# Mutating a minibinder against a GIY-YIG domain-containing protein

The target is a GIY-YIG domain-containing protein from Flavobacteriaceae.

Target sequence: MHYVYILLSPQKDTFYIGETSDLEIRLQWHLSKEFKNSHTKIADDWILFYKINCKDINQARKIEKHIKAMKSKKFIQNLNTFPEITQKLLEKYT

Starting binder: MPYFSSEAISKLIEAYEVYKKNPEEGIRLLLEGAREFAEAGLPIAAINFKAQARVRKKDPEKAEKVVEALRRYRASQ

The two are predicted to dock like this:
Amino acid sequence: MHYVYILLSPQKDTFYIGETSDLEIRLQWHLSKEFKNSHTKIADDWILFYKINCKDINQARKIEKHIKAMKSKKFIQNLNTFPEITQKLLEKYT
Amino acid sequence: MPYFSSEAISKLIEAYEVYKKNPEEGIRLLLEGAREFAEAGLPIAAINFKAQARVRKKDPEKAEKVVEALRRYRASQ
């Protein structure tokens, strides 16, 4: 089981997309001062906005890349509103 | 449930408002909420409440800014 996850910073009004094998550990790292990288250090109020349960790391990485390539906050918000978009992504990247 | 809702944001704001007045009680409320959301099959809310309780134990200074940011975000939806 692998996850694509999307974090929201309410303060910065921005999203971060990643993938992981352990979502709870990864979220704790993004929130702690101990885990910082160039993409998430811009904020310290990250919350989990959305997640996608993927069968393996290959599916997760393909879906992560797709979402990043859209460069669209509206697309990310639509993932939350319309669960069929996630289903189509899972089918597309089997 | 796969999506993040205005209701979940509002409940998080409520927990932070308690936290601002009584940090120990706010943390207990966040942890209790995490258990309730997990039992209800709402994993995104459960994960968020648990993570927020742990962060607030380690970094209490940002509660007011987080509340303001959450309120602004909710209003913009």

All structures and outcomes described here are computed predictions, and none has been measured in an experiment.

## p.Phe4Ser/p.Ile44Val

In the starting binder, loop residue Phe4 rests on target Ile47 and Phe49, and its backbone hydrogen-bonds to target Asn80. Binder Ile44, in helix 3, covers the target's strand residues Leu48, Tyr50 and Lys51. Computed binding is essentially unchanged, and the start remains the running best. Ser4 has no lasting contact, but Val44 keeps the same partners, and a new hydrogen bond from binder Gln52 to the backbone of target Trp46 may offset the loss.

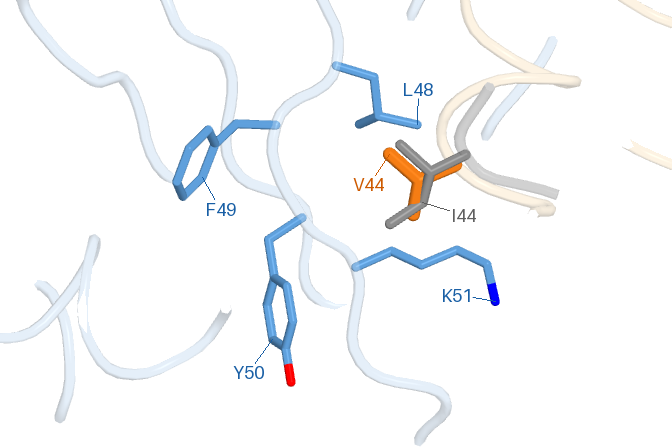
p.Ile44Val, with the old side chain in gray, the new one in orange, and target Leu48, Phe49, Tyr50 and Lys51 in blue. Here and below, any dashes link polar atoms that lie close in one sampled model; the description keeps to bonds found in a majority of the models.

## p.Lys62His/p.Tyr73Asn

In binder helix 4, Lys62 forms a salt bridge with target Asp44, and Tyr73 lies against target Leu8. The pair is predicted to be damaging. His62 touches target Asp44 and Asp45 and hydrogen-bonds to the Asp44 backbone, while Asn73 finds no stable partner. Losing the charge pair, the aromatic packing or both could be responsible.

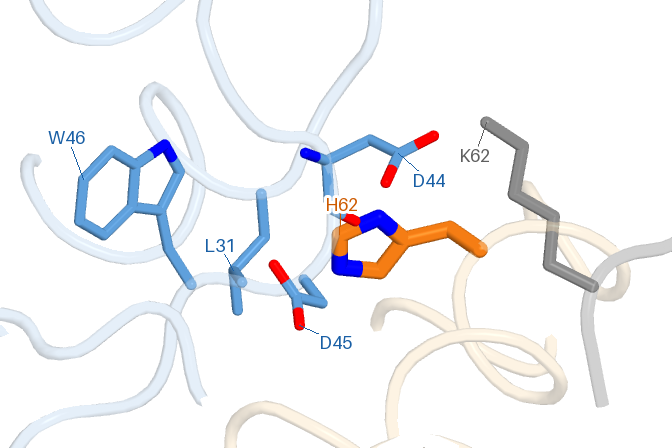
p.Lys62His near target Asp44, Asp45 and Trp46, with the old binder laid onto the new pose.

## p.Ala69Leu

Binder Ala69, in helix 4, sets its methyl group against the target loop at Pro10 and Gln11. With leucine, computed binding goes down. The binder cannot be placed reliably, so its new contacts are unknown, but the loop probably leaves little room for a larger side chain.

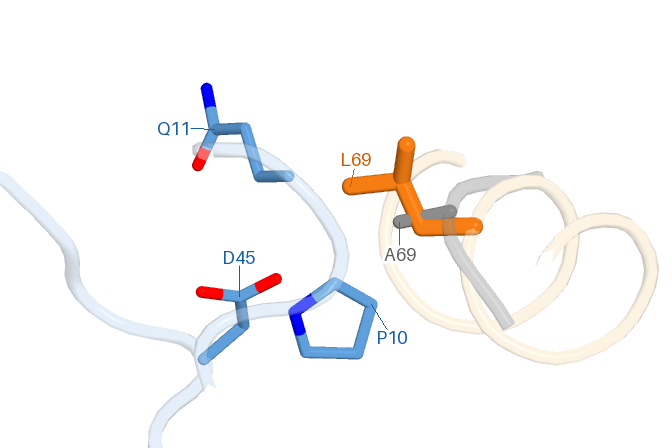
p.Ala69Leu beside target Pro10, Gln11 and Asp45.

## p.Asp59Gln

Asp59, in a binder loop, makes a salt bridge with target Lys33. The mutation is predicted to be tolerated, with no gain, and is not kept. Gln59 only grazes target Leu31 and Ser32. The bridge apparently contributes little, as is common when water competes for charged groups.

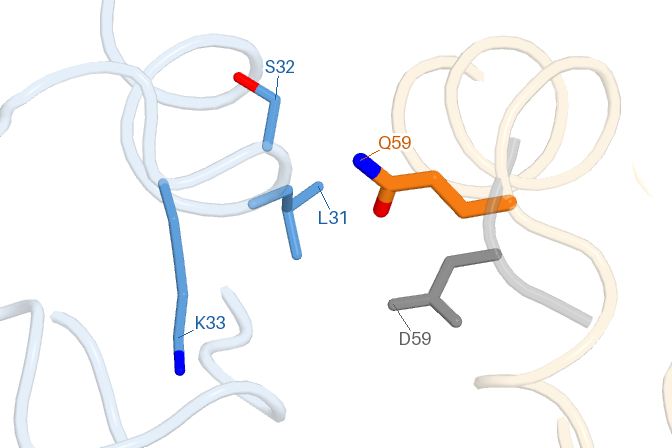
p.Asp59Gln with target Leu31, Ser32 and Lys33.

## p.Arg54Ser/p.Lys62Arg

Binder Arg54, in helix 3, leans on target Gln28, while binder Lys62 pairs with target Asp44. Computed binding holds level, and the running best stays. Ser54 hydrogen-bonds to Gln28. Arg62 preserves the salt bridge but comes close to target Lys33 and Lys36, whose like charges may cancel any benefit.

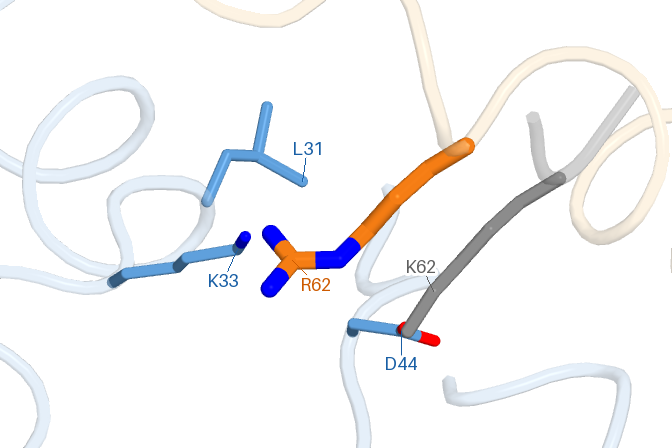
p.Lys62Arg among target Leu31, Lys33 and Asp44.

## p.Ala51Gly/p.Leu70Lys

Ala51 in binder helix 3 contacts target Leu27, and Leu70 in binder helix 4 brushes target Pro10 and Ile47. Computed binding goes down sharply. No trustworthy arrangement of the complex emerges. Glycine can loosen a helix, and lysine puts a charge in a formerly nonpolar position, so either mutation could be at fault.

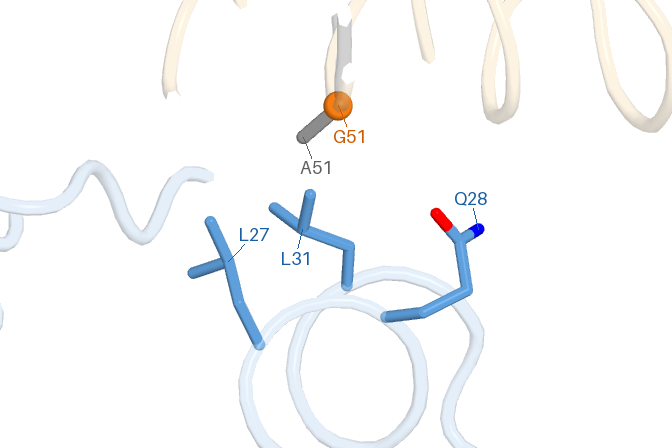
p.Ala51Gly opposite target Leu27, Gln28 and Leu31.

## p.Phe4Leu/p.Ala51Ile

Binder Phe4 engages target Ile47, Phe49 and Asn80, and binder Ala51 meets Leu27 on a target helix. This design is predicted to be advantageous and becomes the running best. Leu4 retains only Ile47, whereas Ile51 spans target Glu24 and Leu27, and binder Lys50 now also presses against Glu24. Fuller coverage of the target helix is a plausible cause, though the two mutations are not separated.

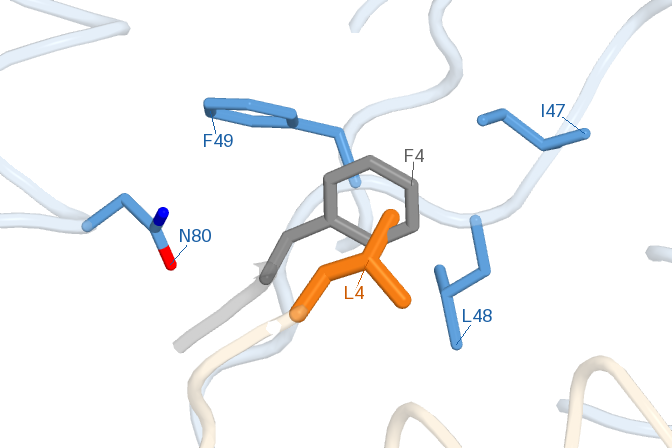
p.Phe4Leu with target Ile47, Leu48, Phe49 and Asn80.

## p.Met1Ile/p.Leu4Ala

At the binder's N-terminus, Met1 just reaches target Pro83, and Leu4 sits on target Ile47. Computed binding goes down. Ile1 makes no persistent contact, and Ala4 merely skims target Phe49 and Asn80. Reduced nonpolar contact may matter, but serine was tolerated at position 4 in another background, so size there is not a full explanation.

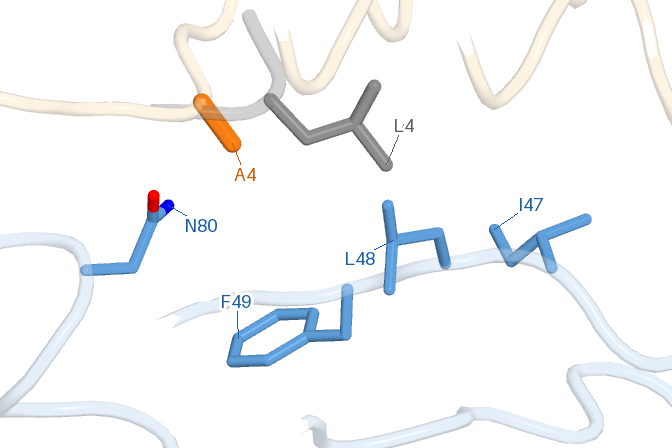
p.Leu4Ala near target Ile47, Phe49 and Asn80.

## p.Lys62Leu/p.Arg72Asn

Binder Lys62 bridges to target Asp44, and Arg72, further along helix 4, lightly touches target Pro10 and Gln11. Replacing both is predicted to be damaging. Leu62 still lies against Asp44, which now pairs with binder Lys65, and Asn72 disengages. Leucine may be a poor neighbor for a carboxylate, although the replacement salt bridge leaves the cause uncertain.

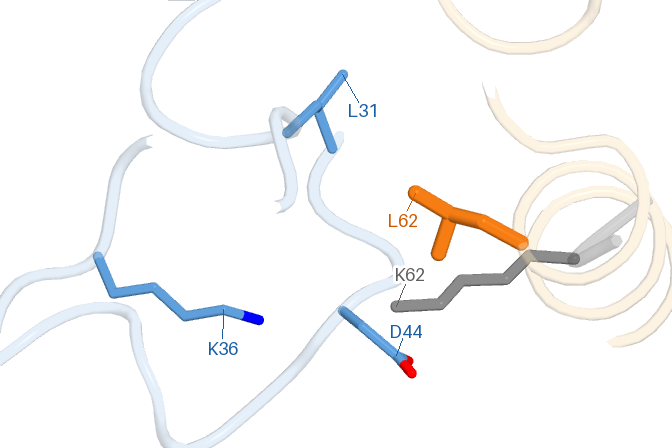
p.Lys62Leu beside target Leu31, Lys36 and Asp44.

## p.Arg54Asn/p.Ala69Tyr

In the running best, Arg54 forms a salt bridge with target Glu24 and contacts target Gln28, while binder Ala69 meets target Pro10 and Asp45. Computed binding goes down. Asn54 loses the bridge and scarcely reaches Gln28. Tyr69 adds packing and a hydrogen bond with target Gln11, which seemingly fail to make up for the lost bridge or the added bulk.

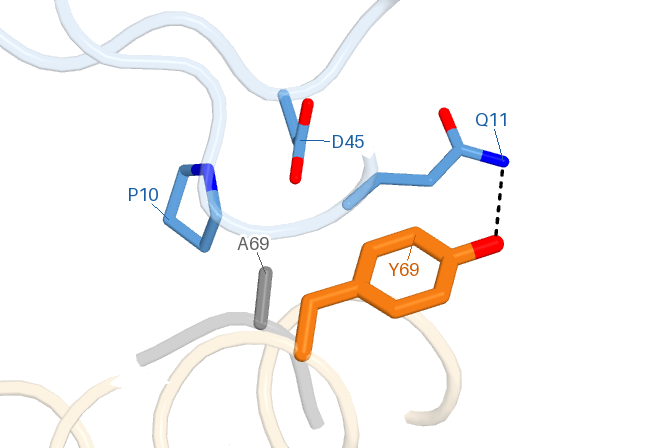
p.Ala69Tyr against target Pro10, Gln11 and Asp45.

## p.Asn48Met/p.Val55Phe

In binder helix 3, Asn48 touches target Leu48 and hydrogen-bonds to its backbone, and Val55 rests on target Leu31. The combination is predicted to be severely damaging. The binder's position is too uncertain to read contacts from. Methionine cannot reproduce the amide's hydrogen bond to the strand, and phenylalanine may crowd Leu31, either of which could account for the loss.

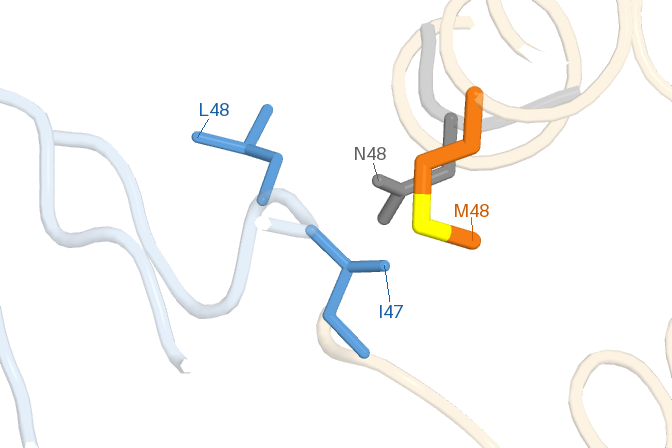
p.Asn48Met next to target Ile47 and Leu48.

## p.Ile44Val/p.Tyr73Gly

Binder Ile44 stretches across target Leu48 through Lys51, and binder Tyr73 covers target Leu8 and Pro10. With both shortened, computed binding goes down. Val44 holds only Leu48, and Gly73 has no regular partner. Since valine was tolerated earlier and both designs lacking Tyr73 fare worse, the missing ring is a reasonable suspect, though valine also covers less here.

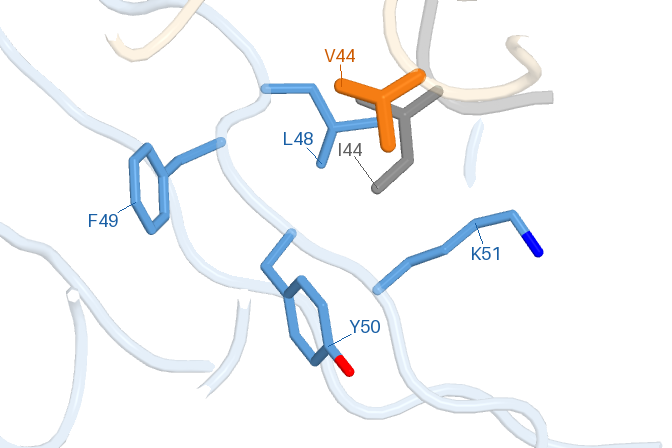
p.Ile44Val over target Leu48, Phe49, Tyr50 and Lys51.

## p.Leu4Ile/p.Ala69Arg

Binder Leu4 contacts target Ile47, and binder Ala69 nestles against target Pro10 and Asp45. Computed binding goes down steeply. Ile4 adds target Phe49, and Arg69 hydrogen-bonds to the backbone of target Pro10 and Gln11 and reaches Asp13. The whole binder shifts, however, and its Ile44 leaves target Tyr50 and Lys51. Accommodating the long arginine may disturb packing elsewhere.

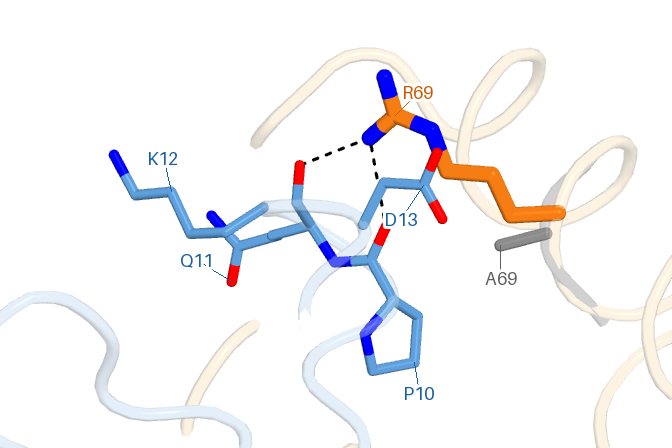
p.Ala69Arg near target Pro10 through Asp13, with the old binder laid onto the new pose.

## p.Ile44Leu/p.Arg56Lys

Binder Ile44 lies along target Leu48 through Lys51, while binder loop residue Arg56 has no consistent contact. Computed binding goes up, and both mutations are carried forward. Leu44 covers target Leu48, Tyr50 and Lys51, and Lys56 stays unengaged. Backbone hydrogen bonds now join binder Pro2 to target Lys51 and binder Leu4 to target Phe49. Leucine branches further from the backbone than isoleucine, which may let the N-terminus settle along the target strand.

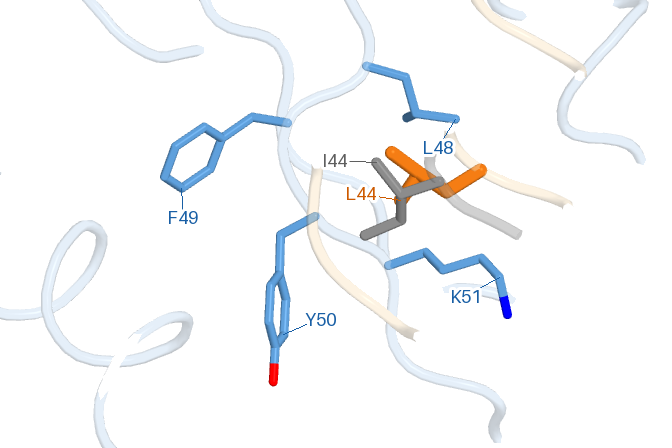
p.Ile44Leu facing target Leu48, Phe49, Tyr50 and Lys51.

## p.Pro2Glu

Binder Pro2 rests on target Tyr50 and shares a backbone hydrogen bond with target Lys51. Glutamate is predicted to be advantageous and joins the running best. Glu2 keeps that bond and lies against Lys51, while binder Met1 settles onto target Tyr50, Pro83 and Thr86. Removing proline's ring probably frees the terminus to fit more closely. The opposite charges could help too, though no salt bridge appears.

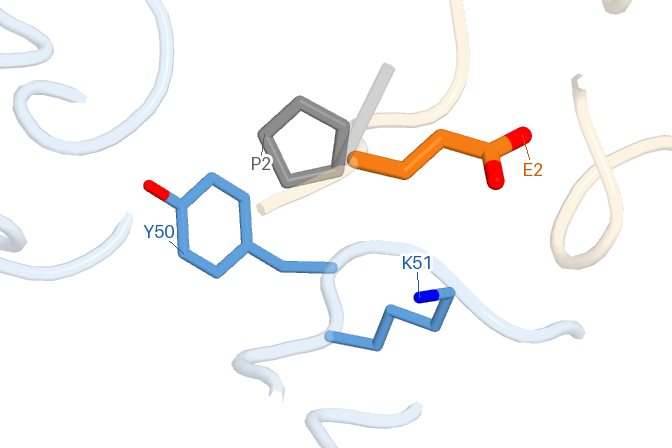
p.Pro2Glu alongside target Tyr50 and Lys51.

## p.Val66Gln/p.Ala69Ser

In binder helix 4, Val66 grazes target Gln11 and Asp45, and Ala69 contacts target Pro10 and Gln11. Computed binding goes up, making this design the running best. Both new residues keep their predecessors' contacts, and binder Lys62 eases away from target Asp44, so the contacts do not explain the gain. Polar side chains may simply suit these partly polar loops, provided position 69 stays small.

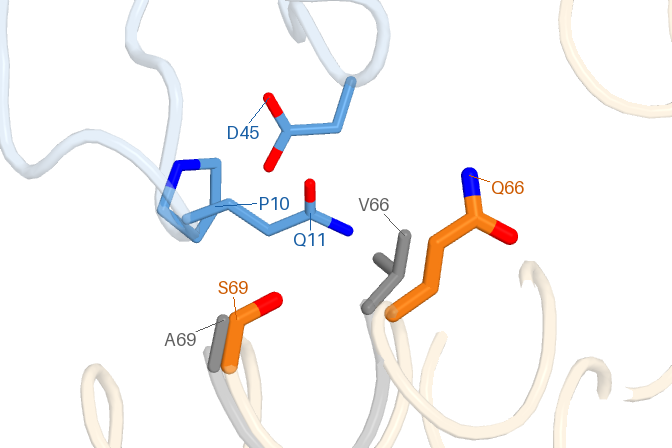
p.Val66Gln/p.Ala69Ser with target Pro10, Gln11 and Asp45.

## p.Leu44Ser/p.Lys62Leu

Binder Leu44 spans target Leu48 through Lys51, while binder Lys62 now only brushes target Asp44. The design is predicted to be damaging. Leu62 rests on Asp44, but Ser44 reaches only Leu48. Binder Glu2 also loses its packing with target Lys51, and binder Ile47 with target Leu48. A small polar residue likely leaves the strand's nonpolar surface poorly covered, though position 62 may contribute.

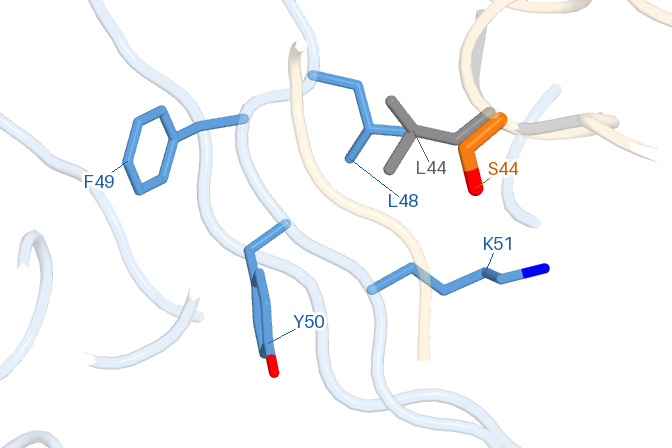
p.Leu44Ser above target Leu48, Phe49, Tyr50 and Lys51.

## p.Leu44Ile

Binder Leu44, in contact with target Leu48 through Lys51, reverts to isoleucine. Computed binding goes down by a wide margin. Ile44 still meets target Leu48, Tyr50 and Lys51, but binder Met1 leaves Tyr50, and binder Glu2 loses its packing and backbone bond with Lys51. This single change between isomers suggests that side-chain shape at position 44 governs how the N-terminus docks.

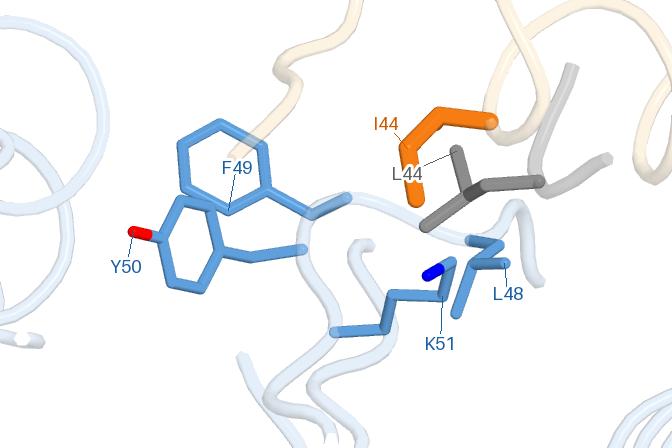
p.Leu44Ile against target Leu48, Phe49, Tyr50 and Lys51.

## p.Pro2Glu/p.Phe4Leu/p.Ile44Leu/p.Ala51Ile/p.Arg56Lys/p.Val66Gln/p.Ala69Ser

The best design overall combines these mutations. Its computed binding is far above that of the start, and its interface is predicted with confidence.

Final binder: MEYLSSEAISKLIEAYEVYKKNPEEGIRLLLEGAREFAEAGLPLAAINFKIQARVKKKDPEKAEKQVESLRRYRASQ

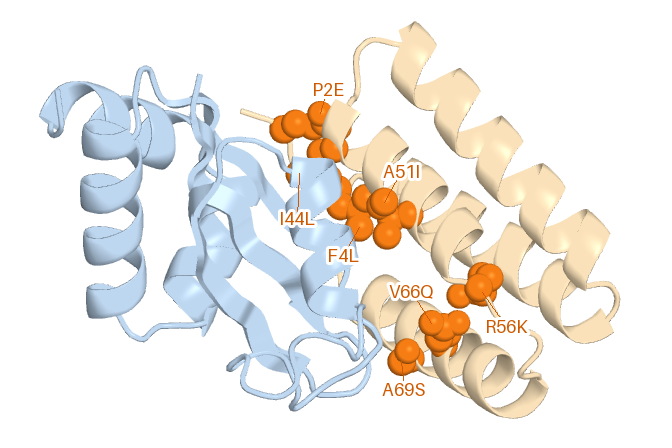
The final complex, with the target pale blue, the binder pale orange and side chains that differ from the start as orange spheres.

## What the target wants from a binder

The predictions favor a binder built around the target strand from Ile47 to Lys51. Binder position 44 does best with leucine, and once the N-terminus is docked, even isoleucine is costly. Binder residues 2 and 4 pair with the strand through their backbones, with glutamate preferred to proline at position 2, while Met1 and Leu4 add nonpolar contact. Binder Asn48 also hydrogen-bonds to the strand and seems worth keeping, although it was never changed alone.

Against the target helix bearing Glu24, Leu27 and Gln28, the favored designs use nonpolar Ile47 and Ile51, with positively charged Lys50 and Arg54 pairing with target Glu24. Beside target Pro10 and Gln11, the predictions favor a small residue, alanine or serine, at binder position 69, along with binder Tyr73 over target Leu8.

The predictions argue against bulk at binder position 69 and, with less certainty because the mutations came in pairs, against serine at 44, glycine at 51, loss of the positive charge at 62 and removal of the ring at 73. Extra hydrogen bonds at the periphery are not expected to repay a shift away from the target strand.